Nanobody mutations against an archaeal K Homology domain-containing protein

The target is a K Homology domain-containing protein from Archaea: MVNTIDMQGLRYLSLFRKITKLETRYCFLYNEILMFCVHKHDIPQALGRNGENLKKMSDILKRRVRIIQIPKGIETAKQFIQAVIAPVTFKEIEITPNELIVNAGSENKAALLGRNKRRLNEMKTIVKDFFRVEYKVI

The starting nanobody, numbered sequentially like the target, is: QVQLQESGGGLVQAGGSLRLSCTTSGFTFSSYGISWFRQAPGEEREFVGRISWRGSITRYADSVKGRFTISRDNAKNTFYLQMNSLKTEDTAVYYCAAFSFSSRTWYWGQGTQVTVSS

This is the structural model for those sequences.
């Protein structure tokens, strides 16, 4: 999980600003992919012409980079989760007052848990940060 | 406007079965499932179980697990609570409910009475 205020997170956000000319406060790692969240209308500028900004960031950082639309609260949680976990899919998502529950199906459940539950723990932090609920995979 | 309507309550002997229905209308994408609650006279409202909107995620209170099943009619906006092996302790008014994240409030039906006689 990328820390929100540590020196590494600040370096990612600074590079993002220099390359894209956009500001964001939201970046995190999931499954070794560095994700930056931007408003929908900023996605083309974040990617750059023919994806050039994305490629440049990936080359400098030596890791995969993805641009994700910032969620507009719990109502957009499904689309956000889909974008983060792609290409892995799920059967259903349920949101209760306290939890966000993903029914992955048996084949996809292992992928969402990850070795030593790494992906599960990463997503728990992400979901807590963005939606203030607990994350579960069933 | 969200509306929920329960039906199917009545009198049943212990050990019997009963199926309740919850017809829903006016839902926007602010709730992902339907919950069942029950309330006996002088008691607090008790969670019975919940099913997700598409029906693939269920949860039940320990007191009803294995005896009650919540399901959905794929062709209709209707959810069911199948109650088997009923006990006198199951006597209550049963409510279906939905939680709205946009208003952060519960919407309740009017309830349906279930009476289990020995």
């Amino acid at each position: 999980m990328v820390n929100t205020i540590d020196m590494q997170g600040l370096r990612y956000l600074s590079l993002f600003r220099k390359i894209t000319k956009l500001e964001t406060r939201y970046c995190f790692l999931y499954n070794e992919i560095l994700m930056f969240c931007v408003h929908k209308h900023d996605i083309p500028q974040a990617l750059g012409r023919n994806g050039e900004n994305l490629k440049k960031m990936s080359d400098i950082l030596k890791r995969r980079v993805r641009i994700i639309q910032i969620p507009k609260g719990i109502e957009t949680a499904k689309q956000f989760i889909q974008a983060v976990i792609a290409p892995v899919t799920f059967k259903e998502i349920e949101i209760t007052p306290n939890e966000l529950i993903v029914n992955a199906g048996s084949e996809n459940k292992a992928a969402l848990l990850g070795r030593n539950k790494r992906r599960l723990n990463e997503m728990k932090t992400i979901v807590k940060d963005f939606f203030r609920v607990e994350y579960k995979v069933i | 406007q969200v509306q929920l309507q329960e039906s199917g309550g009545g009198l049943v002997q212990a050990g019997g079965s009963l199926r309740l229905s919850c017809t829903t209308s006016g839902f926007t994408f602010s709730s992902y499932g339907i919950s069942w609650f029950r309330q006996a006279p002088g008691e607090e409202r008790e969670f019975v179980g919940r099913i997700s909107w598409r029906g693939s995620i269920t949860r039940y209170a320990d007191s009803v697990k294995g005896r009650f099943t919540i399901s959905r009619d794929n062709a209709k906006n209707t959810f069911y609570l199948q109650m088997n092996s009923l006990k006198t302790e199951d006597t209550a008014v049963y409510y279906c409910a939905a939680f709205s994240f946009s208003s952060r409030t519960w919407y309740w039906g009017q309830g349906t009475q279930v009476t289990v006689s020995s």

All structures and binding outcomes here are predictions drawn from modeled interfaces, not measurements.

The first mutant combines S56N and R59Y, and it scores far below the starting design. Binder S56 originally hydrogen-bonds to target E92 and N103, while binder R59 forms a salt bridge with target E99 near the like-charged K136. The mutant cannot be placed reliably on the target, so neither mutation can be singled out.

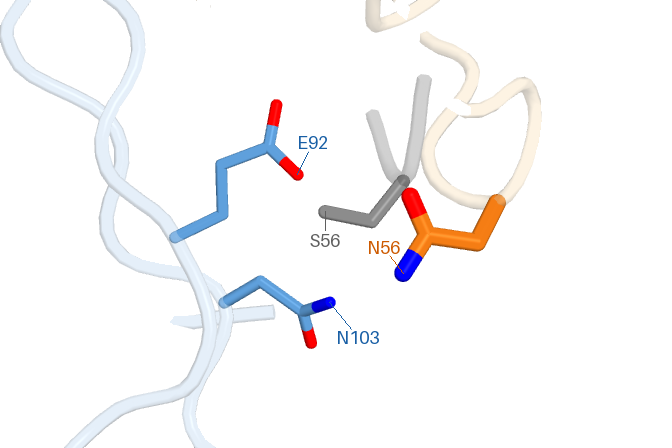
S56N beside target E92 and N103, with the old side chain in gray, the new one in orange and target residues in blue. Dashes in these pictures mark polar contacts in a single prediction; some don't hold up in repeat predictions, and the text doesn't count them.

With F99W and S102R, computed binding goes up. Binder F99 rests against target P97, and the larger tryptophan reaches T96 as well. Binder S102 only grazes target E75, and the arginine finds no lasting partner. Broader packing is a plausible cause, though added positive charge near an acidic surface may also help. Both mutations are carried forward.

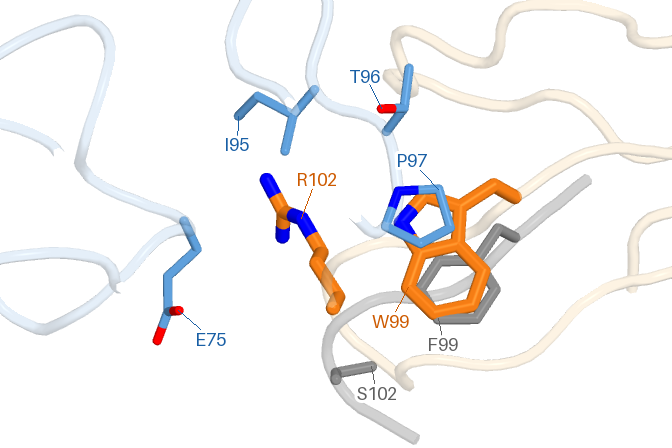
F99W and S102R with target E75, I95, T96 and P97.

Pairing R50S with G55Y is predicted to be severely damaging. In the best design so far, binder R50 forms a salt bridge with target E94 and lies against T96, while binder G55 skims target E92. No dependable bound arrangement emerges. Serine lacks arginine's charge and reach, and tyrosine may crowd the loop, so either could be responsible.

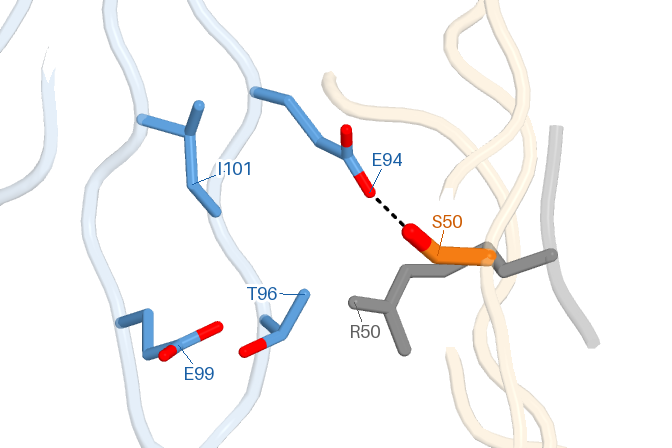
R50S with target E94, T96, E99 and I101.

The next mutant carries S31D, R54G and S56T, and the predicted effect is positive. Binder G54 keeps the backbone hydrogen bond to target E92 while removing a positive charge near target K78, which may relieve repulsion. Binder T56 preserves serine's hydrogen bonds to target E92 and N103. Position 31 makes no stable contact before or after, and binder W53 loses its backbone bond to E92. All three mutations are kept.

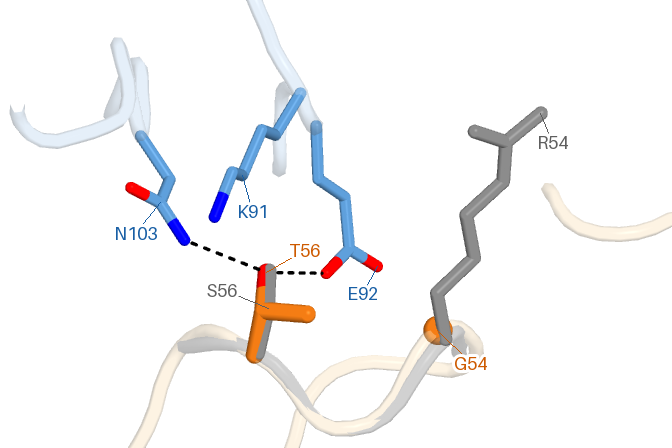
S56T and R54G near target K91, E92 and N103.

G33A, I57D and W106Y together score far below the best design so far. Binder I57 sits across target E92, I93, E94, I101, N103 and I138, so aspartate would put a negative charge among glutamates and hydrophobic side chains. That mismatch is a likely cause, but the mutant has no trustworthy placement. It also alters binder G33, marginally touching target E94, and binder W106, which leans on target P97.

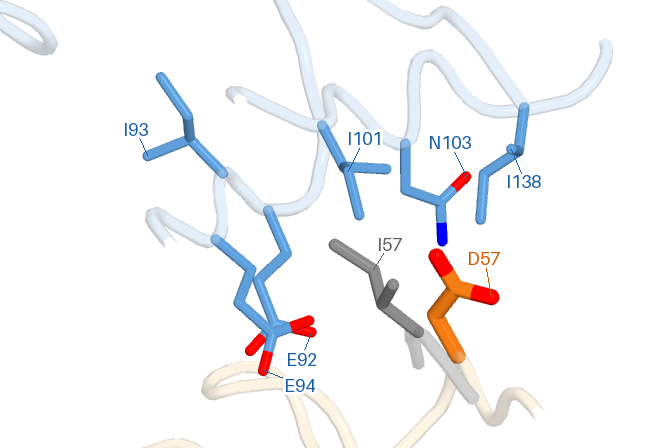
I57D laid onto the earlier design's pose, among target E92, I93, E94, I101, N103 and I138.

For I57L with F101I, computed binding goes down. Binder L57 retains most of isoleucine's neighbors but loses target I93, while the binder's new I101 still meets target I74, E75 and I95. The salt bridge from binder R50 to target E94 also disappears. Side-chain shape may therefore matter even when hydrophobic character is preserved.

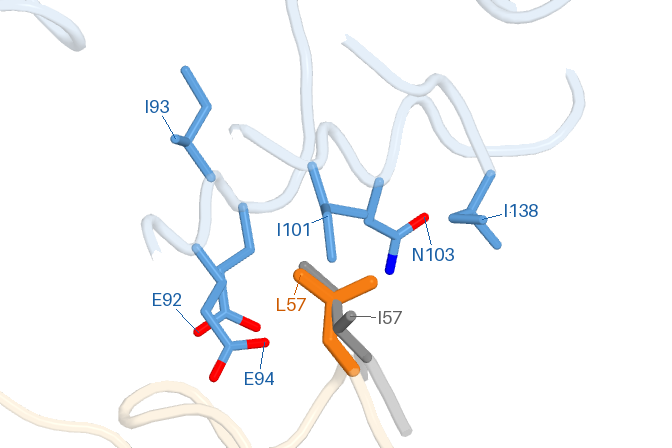
I57L among target E92, I93, E94, I101, N103 and I138.

Combining R50A, T56F and F101L has a strongly negative predicted effect. Alanine gives up binder R50's salt bridges to target E94 and E99 and its contact with T96. Binder F56 lies against target K91 and E92 and keeps the backbone bonds, but has no hydroxyl for the other hydrogen bonds. Binder L101 loses target E75, and binder R59 trades its bridge to target E99 for contact with target I101. The new packing apparently cannot replace the lost polar interactions.

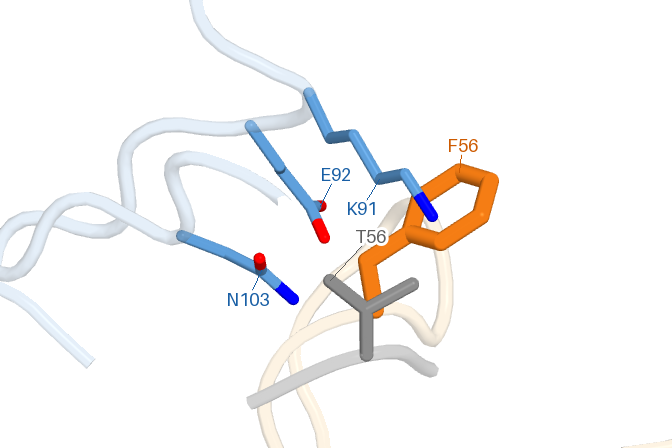
T56F beside target K91, E92 and N103.

The mutant with W53Y, F101P and S103L is predicted to be advantageous. Binder P101 stays against target I74 and I95 but no longer meets E75. Binder position 53 still only brushes target E92, position 103 has no steady partner, and binder R59 loses both its bridge to target E99 and its proximity to K136. These contacts do not explain the gain, though proline might stiffen the CDR3 loop. All three mutations are carried forward.

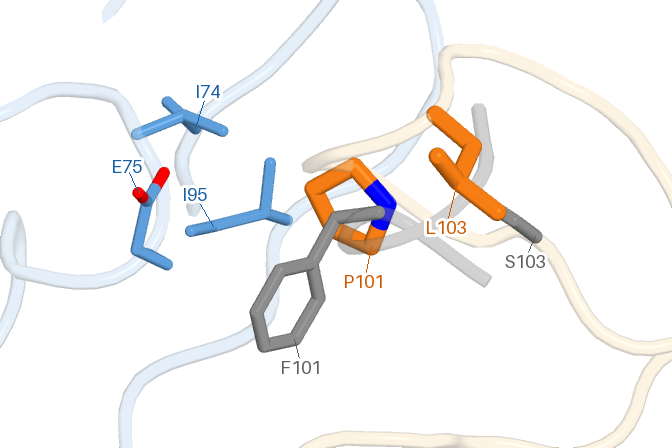
F101P and S103L with target I74, E75 and I95.

G54S, T56S and W99F give a mutant that scores below the best design so far. Binder S54 adds a hydrogen bond to target E92, S56 keeps the existing bonds, and F99 still meets target T96 and P97. Elsewhere, binder I57 loses target I93. Looser packing around the smaller side chains at 56 and 99 may outweigh the extra bond.

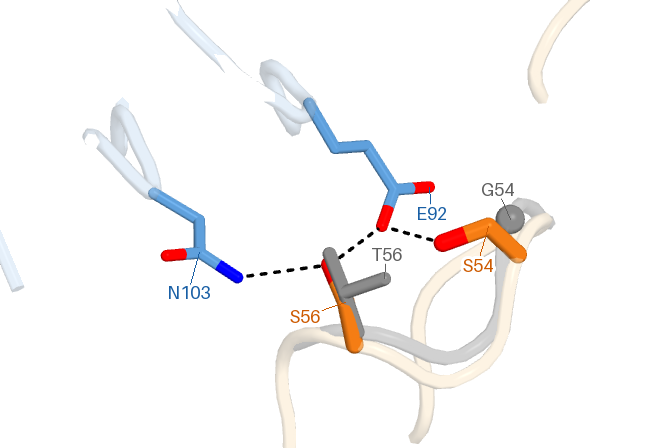
T56S and G54S beside target E92 and N103.

When Y53F is paired with W106S, computed binding goes down sharply. Either ring at binder position 53 makes only glancing contact with target E92, whereas serine at 106 abandons tryptophan's packing against target P97. Uncovering that proline, a good partner for aromatic rings, seems the likelier cause.

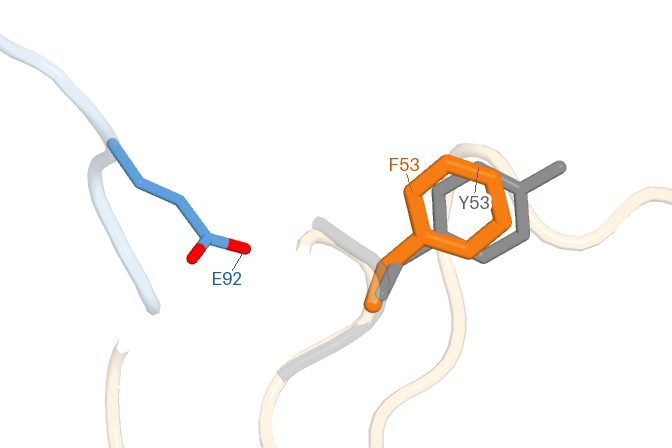
Y53F beside target E92.

Next come R50S, S52E and T56L, whose predicted effect is strongly negative. The mutant settles into no reliable position. The replaced binder residues supply the salt bridge to target E94 (R50), a hydrogen bond to E92 (S52) and hydrogen bonds to E92 and N103 (T56). Removing these donors while bringing another glutamate toward the acidic strand probably spoils the match.

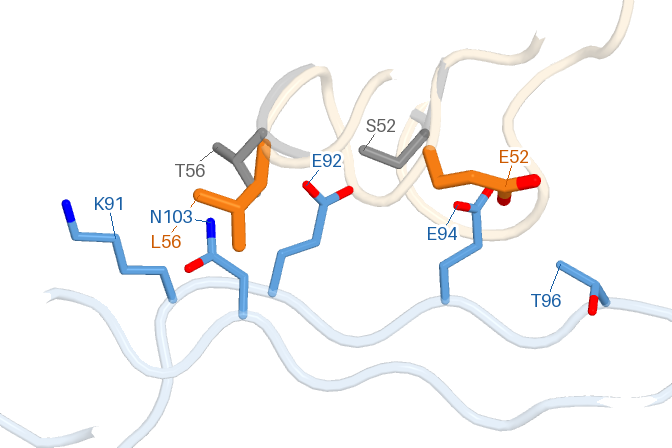
T56L and S52E laid onto the earlier design's pose, with target K91, E92, E94, T96 and N103.

The combination of G54S, I57S and W99F is predicted to be highly damaging. Binder S54 again gains a bond to target E92, and F99 keeps target T96 and P97. Binder S57, however, scarcely reaches the patch that isoleucine covers, and neighboring T56 loses its backbone bonds to target E92 and N103. The earlier mutant sharing G54S and W99F suffers less, which suggests that I57 both packs and holds its loop in place.

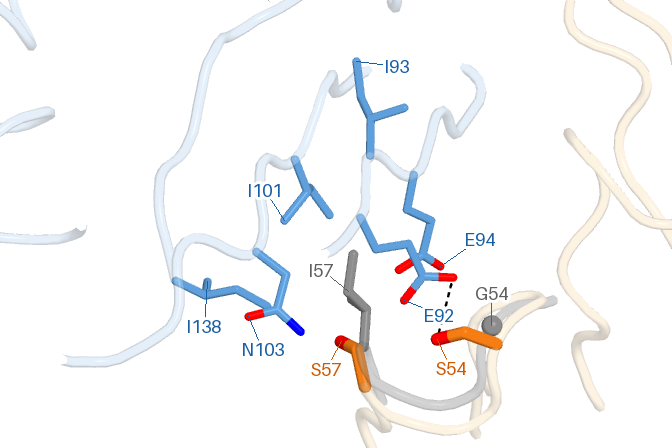
I57S and G54S with target E92, I93, E94, I101, N103 and I138.

With I57R, P101F and R102N, the nanobody scores far below the best design so far. Its bound position is too uncertain to read. Arginine may fit poorly on the partly hydrophobic patch under binder I57. The mutant also replaces binder P101, against target I74 and I95, and binder R102, which by now rests on target E75, so the cause may be shared.

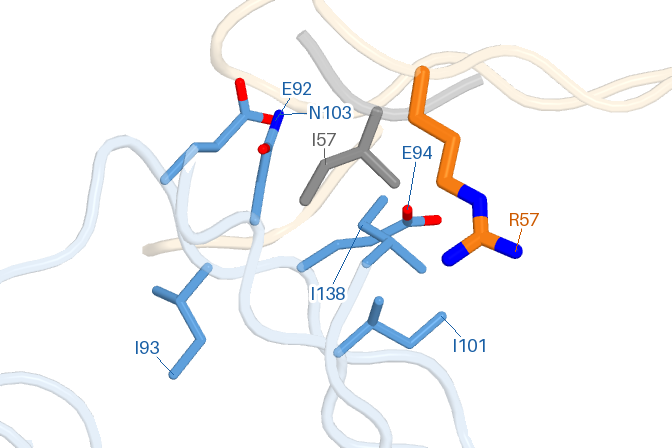
I57R with target E92, I93, E94, I101, N103 and I138.

G54H, G55N and W99M send computed binding steeply down. Binder M99 keeps target P97 but loses T96, and binder P101 loses target I74. Binder H54 adds packing against target E92, which position 55 still hardly touches. Binder Y53 gains a backbone bond to E92, and R59 regains its bridge to target E99. Reduced CDR3 packing may outweigh these gains, or replacing both glycines may strain CDR2.

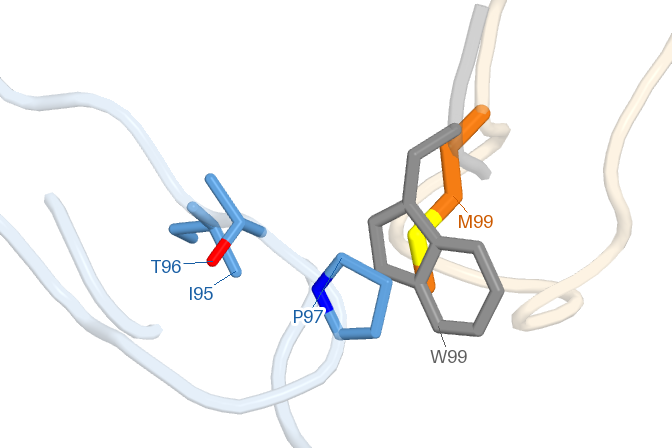
W99M beside target I95, T96 and P97.

For R50N, S52H and W99F, the predicted effect is negative by a wide margin. No credible complex is obtained. Asparagine cannot reproduce binder R50's salt bridge to target E94, and histidine may be too bulky where binder S52 meets target E92 and E94. Phenylalanine also offers target T96 and P97 a smaller ring, although other designs containing it still dock.

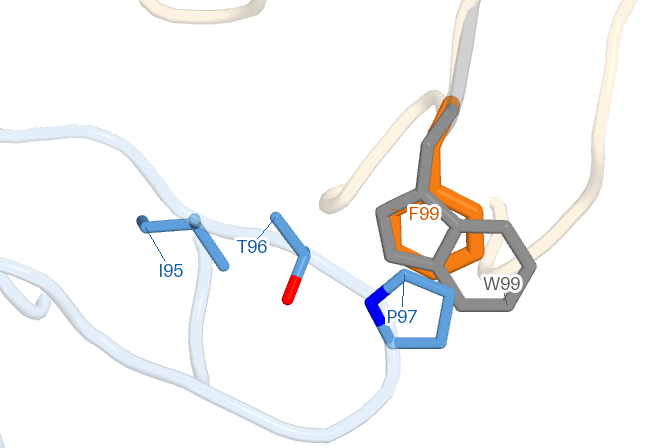
W99F beside target I95, T96 and P97.

The best design overall carries S31D, W53Y, R54G, S56T, F99W, F101P, S102R and S103L. It scores far above the start, with a confidently modeled interface: QVQLQESGGGLVQAGGSLRLSCTTSGFTFSDYGISWFRQAPGEEREFVGRISYGGTITRYADSVKGRFTISRDNAKNTFYLQMNSLKTEDTAVYYCAAWSPRLRTWYWGQGTQVTVSS

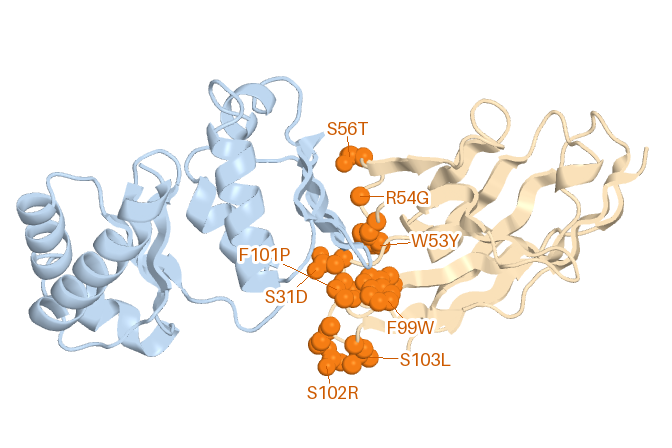
The whole final complex, with the target in pale blue, the binder in pale orange and side chains that differ from the start as orange spheres.

Against this target, the predictions favor a CDR2 that complements the acidic strand bearing E92 and E94. That means arginine at binder position 50 for the salt bridge to target E94, and small hydroxyl side chains at 52 and 56 to bond with target E92 and, from 56, N103. Glycine at binder position 54 keeps a backbone bond without placing positive charge near target K78. Isoleucine is preferred at 57, spanning the surface around target I93, I101 and I138.

In CDR3, the predictions favor tryptophans at binder positions 99 and 106 around target P97, and a compact nonpolar proline at 101 against target I74 and I95, with binder R102 alongside target E75.

They disfavor removing binder R50, placing bulky residues at 52 or 56, making 57 small or charged, and shrinking either tryptophan. Extra polar contacts do not reliably make up for lost packing, and the bridge from binder R59 appears dispensable. Because every mutant changes several residues, these preferences for single positions remain inferences.